# Recognizing a cytochrome c domain-containing protein with a minibinder

The surface that this 71-residue, three-helix minibinder covers on its target, a cytochrome c domain-containing protein, has three parts: a largely polar helical stretch, a loop presenting isoleucine and proline, and a hydrophobic helical patch bordered by charged residues.

Target sequence: MRVRPPSRPAGRLAAAGLLLALWPALAQAGDPQAGKRKAGQCQTCHGMDGVAKIPQAPNLAGQQELYLKKALTDYKTGARRNEMMSLVAPALSEQDIDDLAAYYSAIPVEVKAPP

Starting binder: LKHMSDKELEKEAKKKKKKFMKKIKKMYYEYKKENGDNDSSDEEDEKIFSQAYNSIKVKDVMKLIRKELAQ

Here is the predicted structure of the unmutated complex.
């Protein structure tokens, strides 16, 4: 009676998945220049300089990149809701979110502590 | 109404999109006036609003309305 050899497909799938996961993170990271080109759709509320143009919008200039990515992703998925951003965010791709977060987080800000 | 046809949903989505842009326009010009901001012309502002309007896709607004109705 011949014993069937062990299954071999699992190792190949895992290796292929790991190769895709090893794609350079910096090459997939947000591009601030692409974000600048995409920010035109954001500027009615947040400005090209990340300084809010309506009182209901936060400034974005210099905010933490990871926070901006999380906030945009949460608005896109519906995990976070706002009557304005919930209408805007669903059209953003994951690359758009990465690029916009890279752009706005890179805007320099100067902070002065109160006296 | 828990149940809407795709046609009814599309009509509601277009209405919601227009109402949103009208609200944003109002907030923008009120804030600009309060701050004495004359850095952009009316023509530049209308281009900016066109960009924002076109960024909102009706199909995505329909999906949002469906989620709200399912709750």
């Amino acid at each position: 009676m011949r014993v069937r050899p062990p299954s071999r497909p699992a190792g190949r799938l895992a290796a292929a998945g790991l190769l895709l996961a090893l794609w350079p993170a910096l090459a997939q990271a947000g591009d601030p220049q692409a974000g600048k080109r995409k920010a035109g759709q954001c500027q009615t509320c947040h400005g090209m300089d990340g300084v809010a143009k309506i009182p209901q919008a936060p400034n974005l200039a210099g905010q933490q990149e990871l926070y901006l990515k999380k906030a945009l992703t949460d608005y896109k998925t519906g995990a976070r809701r706002n009557e304005m951003m919930s209408l805007v965010a669903p059209a953003l791709s994951e690359q758009d979110i990465d690029d916009l977060a890279a752009y706005y987080s890179a805007i320099p800000v100067e902070v002065k502590a109160p006296p | 109404l828990k149940h809407m046809s795709d046609k009814e949903l599309e009509k509601e989505a277009k209405k919601k999109k227009k109402k949103f842009m009208k609200k944003i326009k109002k907030m923008y010009y009120e804030y600009k006036k309060e701050n004495g901001d004359n850095d952009s012309s009316d023509e530049e502002d209308e281009k900016i609003f066109s960009q924002a309007y076109n960024s909102i896709k009706v199909k995505d607004v329909m999906k949002l309305i469906r989620k709200e109705l399912a709750q």

On the target, the polar stretch spans G40 to C45, the loop includes K53 to Q56, and the patch centers on M84, L87 and V88. All structures and outcomes here are computed, and none has been confirmed by experiment. Each variant is compared with the baseline, the best design up to that point.

## I24→S + Q71→N

Binder I24, in helix 1, rests against target C45 and M84, while the terminal Q71 hydrogen-bonds to target R81. Predicted binding is about the same, and the baseline stays. S24 only grazes target I54 and M84, and N71 scarcely reaches R81. New contacts elsewhere, including a hydrogen bond from binder S55 to target Q41, may compensate.

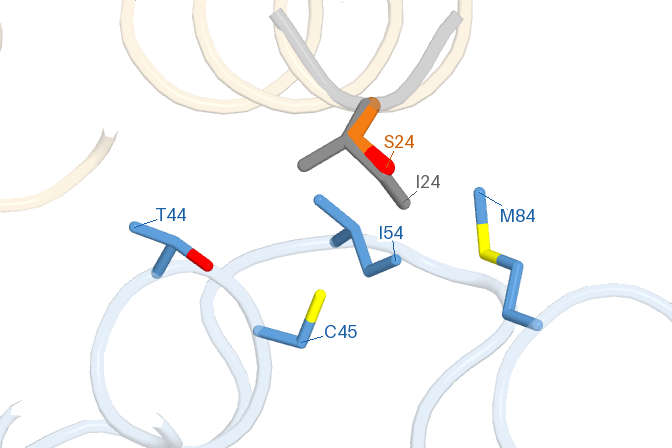
I24→S is shown with the old side chain in gray, the new one in orange, and target T44, C45, I54 and M84 in blue. Throughout, dashed lines are the polar contacts of just the one model drawn; the text counts only contacts that most of the models share.

## F20→R + Y31→D

In helix 1, F20 covers target M84, L87 and V88, and Y31 lies along target K53, I54 and P55. Predicted binding is far weaker, and the variant is dropped. The binder cannot be placed reliably. Charges probably suit these largely nonpolar contacts poorly, though neither mutation can be blamed alone.

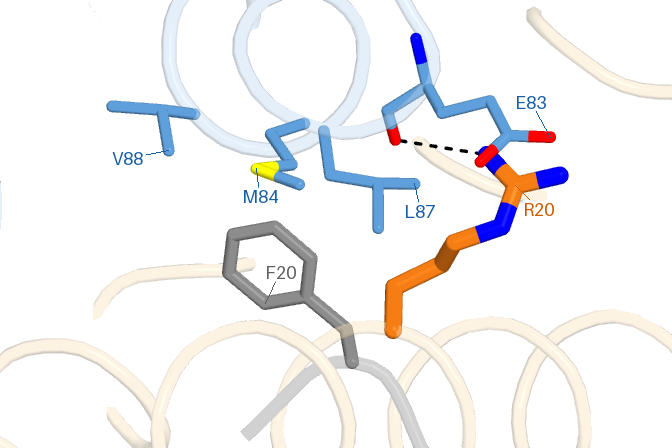
F20→R is shown beside target E83, M84, L87 and V88.

## F20→A + L64→T

F20 sits on the target's hydrophobic patch, and L64, in helix 3, meets target S86 and L87. Shrinking both makes predicted binding much weaker, so the baseline stands. No dependable bound arrangement emerges, plausibly because too little nonpolar surface remains to cover the patch.

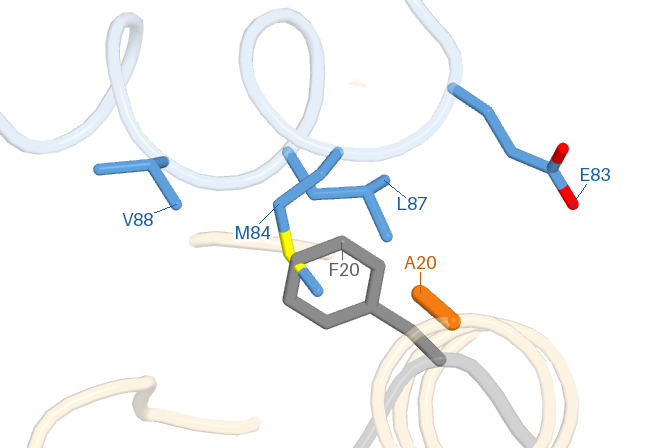
F20→A appears with target E83, M84, L87 and V88.

## M27→L

M27, in helix 1, touches I54 and Q56 of the target loop. Predicted binding is stronger with leucine, which enters the baseline. L27 keeps the same partners, so the gain may come from a less flexible side chain filling the same space.

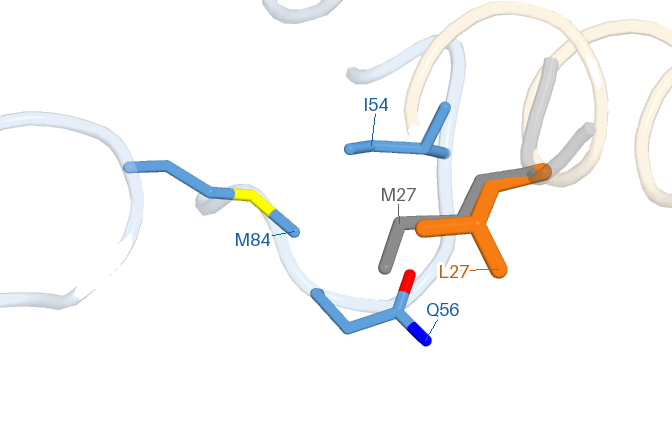
M27→L is drawn against target I54, Q56 and M84.

## F20→V + K67→R

F20 contacts target M84, L87 and V88, and K67, in helix 3, hydrogen-bonds to the backbone of target T77. The pair gives stronger predicted binding and is carried forward. V20 retains M84 and L87, R67 merely brushes target T77 and G78, and binder K23 settles against target E83. Binder V61 and L64 lose their packing on L87, so the contacts do not readily explain the gain.

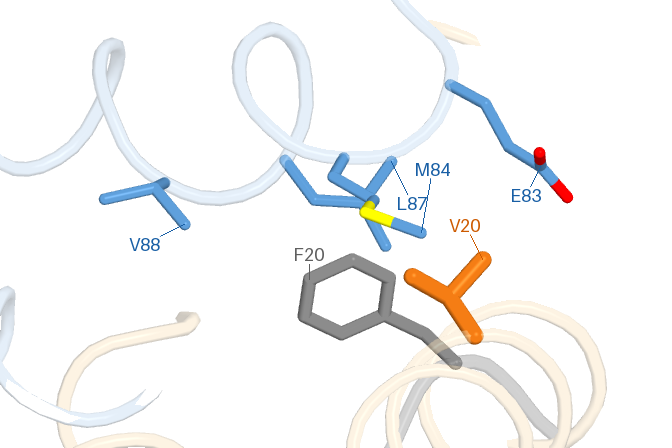
F20→V is shown facing target E83, M84, L87 and V88.

## L27→V

Binder L27 lies against target I54 and Q56. With valine, predicted binding becomes far weaker, and leucine stays. V27 holds I54 but loses Q56, and neighboring contacts shift. Valine is probably too short to span this part of the loop.

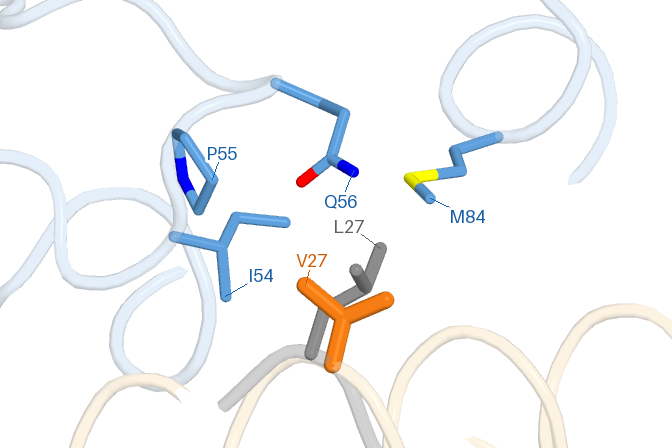
L27→V appears beside target I54, P55, Q56 and M84.

## K23→Q + Q51→Y

K23, in helix 1, forms a salt bridge with target E83 and leans on M84. Q51, in helix 2, touches target G40 and hydrogen-bonds to Q43. Predicted binding hardly changes, and neither mutation is kept. Q23 retains only M84, while Y51 lies on target G40 and Q41. The lost polar interactions seem either dispensable or offset by the tyrosine's packing.

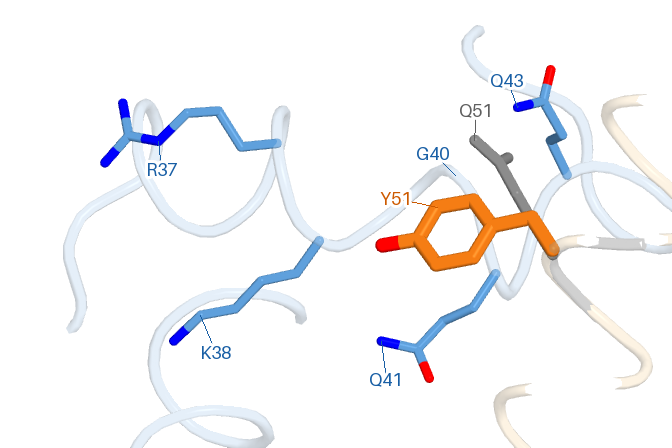
Q51→Y is drawn with target residues including G40, Q41 and Q43.

## K16→R + I48→N

K16, in helix 1, now only skims target L87, and I48, in helix 2, rests on target Q43 and T44. Predicted binding strengthens, making this the new baseline. R16 lies against L87, while N48 both touches Q43 and hydrogen-bonds to it. Arginine's reach, the amide's match to a polar surface, or both may account for the gain.

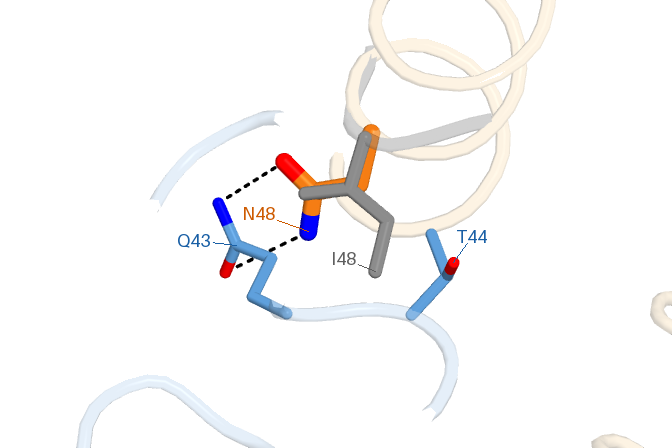
I48→N is shown next to target Q43 and T44.

## Q51→T

Binder Q51 contacts target G40 and Q41 in this baseline. Threonine leaves predicted binding essentially unchanged and is not adopted. T51 touches only Q41, suggesting that a long side chain adds little here.

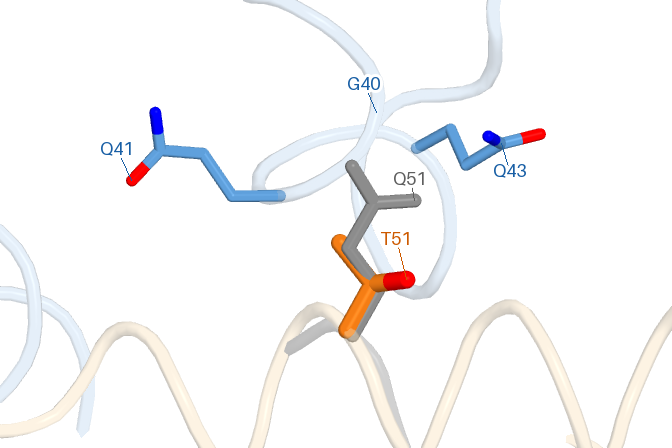
Q51→T appears with target G40, Q41 and Q43.

## R16→F + Q71→Y

Binder R16 rests on target L87, and Q71 hydrogen-bonds to target R81. The variant has much weaker predicted binding and is set aside. F16 still meets L87, but Y71 finds no lasting partner. Since Q71→N loosens the R81 contact without evident cost, suspicion falls on position 16, although the two effects are not separated.

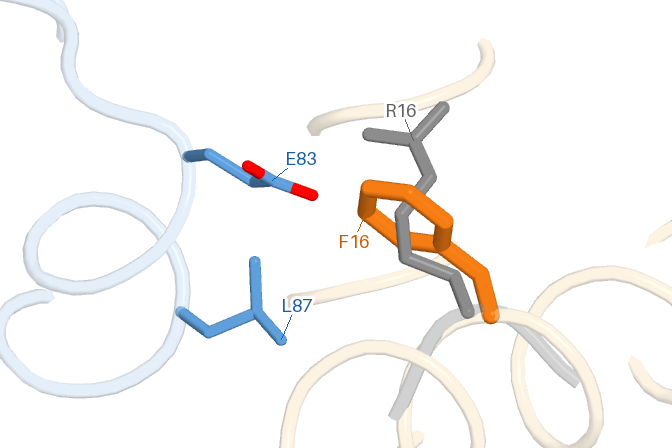
R16→F is drawn near target E83 and L87.

## I24→L + I56→T

Binder I24 touches target C45 and M84, while I56, in the loop after helix 2, covers target L87 and V88. Predicted binding is far weaker, and both isoleucines stay. L24 keeps its partners, whereas T56 loses V88. A polar hydroxyl at the hydrophobic patch is a plausible cause, but leucine's different shape may also matter.

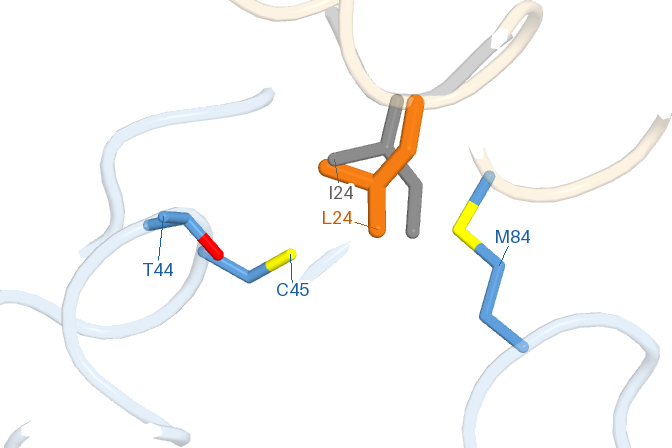
I24→L is shown against target T44, C45 and M84.

## A52→Q + D60→W

Binder A52, in helix 2, makes only glancing contact with target Q41 and T44, and D60, in helix 3, sits on target P90. Weaker predicted binding leaves the baseline in place. Q52 hydrogen-bonds to T44 and W60 spreads over target P90 and A91, but binder I56 loses target V88. The added bulk may disturb packing worth more than the new contacts.

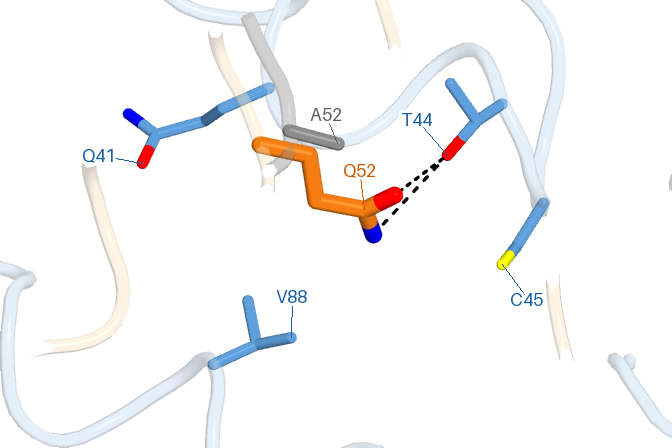
Binder A52→Q appears among target Q41, T44, C45 and V88.

## L27→M + F49→D

Binder L27 meets target I54 and Q56, and F49, in helix 2, lies on target T44. Predicted binding weakens sharply, and the pair is discarded. M27 keeps both partners and adds target M84, but D49 makes no stable contact, and nearby hydrogen bonds rearrange. Methionine is already the less favored residue at 27, and trading an aromatic ring for a charge probably compounds the loss.

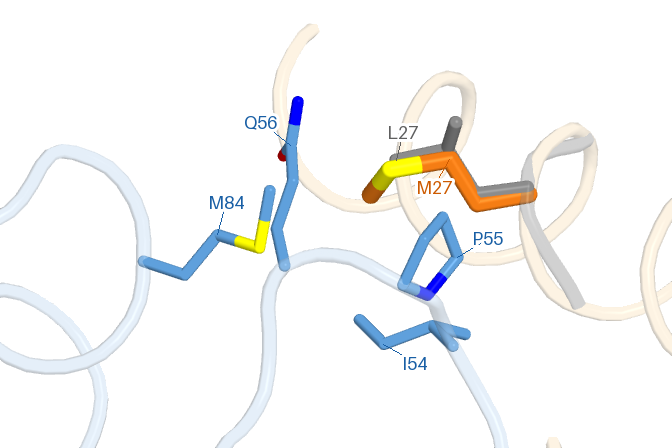
L27→M is drawn beside target I54, P55, Q56 and M84.

## Y28→F

Y28, in helix 1, leans on target K53. Removing its hydroxyl makes little difference to predicted binding, so tyrosine remains. F28 keeps the contact, suggesting that the hydroxyl is unnecessary. Binder Q71 also loses its hydrogen bond to target R81, with no apparent penalty.

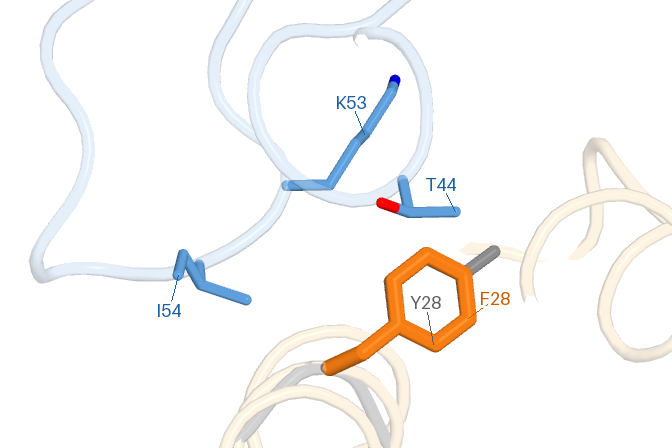
Y28→F is shown with target T44, K53 and I54.

## L27→I + I56→V

Binder L27 contacts target I54 and Q56, and binder I56 contacts target L87 and V88. Predicted binding holds about level, and the baseline is retained. I27 reaches target I54, P55 and Q56, while V56 keeps both partners. As with L27→V, binder K23 loses target M84 and binder I24 loses target C45, so the missing Q56 contact better explains that earlier result.

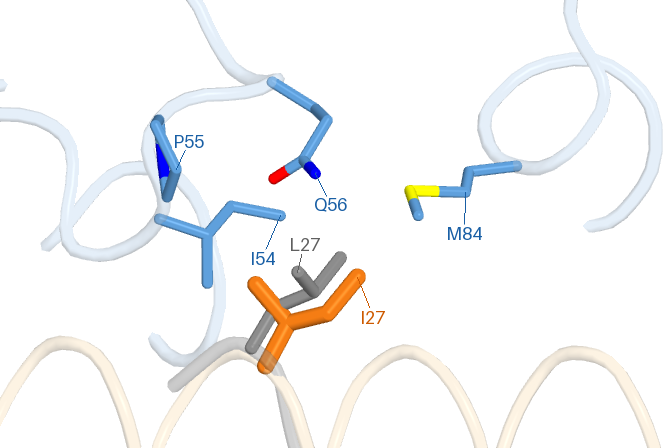
L27→I appears against target I54, P55, Q56 and M84.

## N35→R + A52→L

N35, in helix 1, has no persistent target contact, and binder A52 just grazes target Q41 and T44. Together the mutations make predicted binding stronger, and both join the baseline. R35 hydrogen-bonds to the backbone of the target's own A52, L52 settles on T44, and binder N48 gains a backbone hydrogen bond with T44. The longer side chains seem to bridge gaps, here without costing binder I56 its hold on target V88.

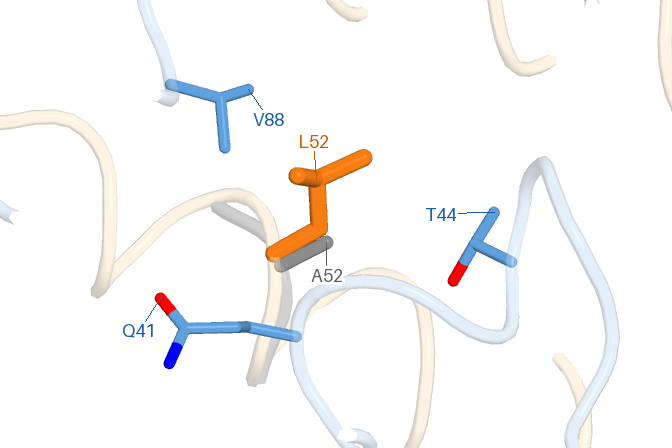
Binder A52→L is drawn near target Q41, T44 and V88.

## Y28→Q + Q51→T

Binder Y28 now touches target T44 and K53, and Q51 touches target G40. Predicted binding is comparable, and the baseline does not change. Q28 shifts to target I54, and T51 meets target G40 and Q41. Both positions appear able to exchange one contact for another.

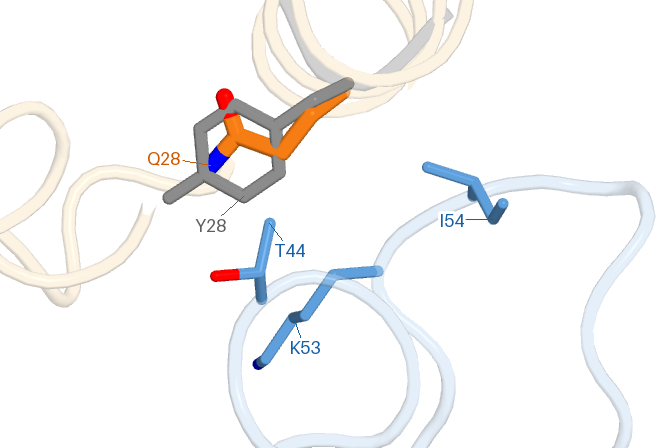
Y28→Q is shown beside target T44, K53 and I54.

## The final design and what the target wants

The best design carries K16→R + F20→V + M27→L + N35→R + I48→N + A52→L + K67→R, and its predicted binding is far stronger than that of the starting binder.

Final binder: LKHMSDKELEKEAKKRKKKVMKKIKKLYYEYKKERGDNDSSDEEDEKNFSQLYNSIKVKDVMKLIRRELAQ

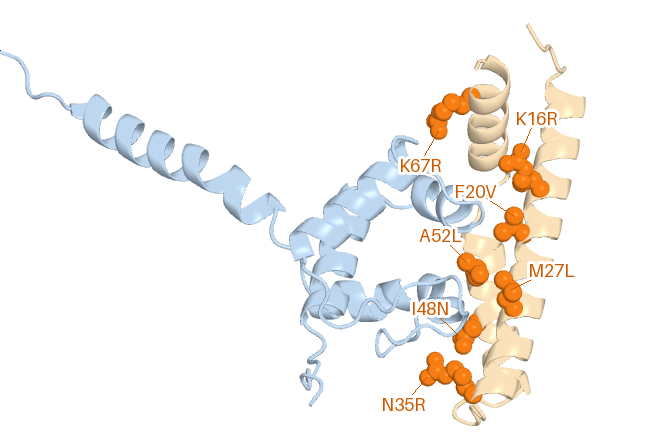
The final complex is shown with the target in pale blue, the binder in pale orange, and side chains that differ from the start as orange spheres.

Over target M84, L87 and V88, the predictions favor compact hydrophobic side chains: valine at binder position 20 and isoleucine or valine at 56, flanked by R16. At the target loop, they favor leucine or isoleucine at binder position 27, long enough to reach Q56, accompanied by Y31 and the backbone-binding R35. Against target Q43 and T44, they favor a mixture of polar N48 and nonpolar F49 and L52. Among the adopted mutations, only M27→L is tested alone, so the others share credit with their partners.

Binder positions 28 and 51 tolerate varied side chains. The predictions disfavor valine at 27 and, on the evidence of paired mutations, charges at 20, 31 or 49, small residues at both 20 and 64, aromatic rings at both 16 and 71, and changes that separate binder position 56 from target V88.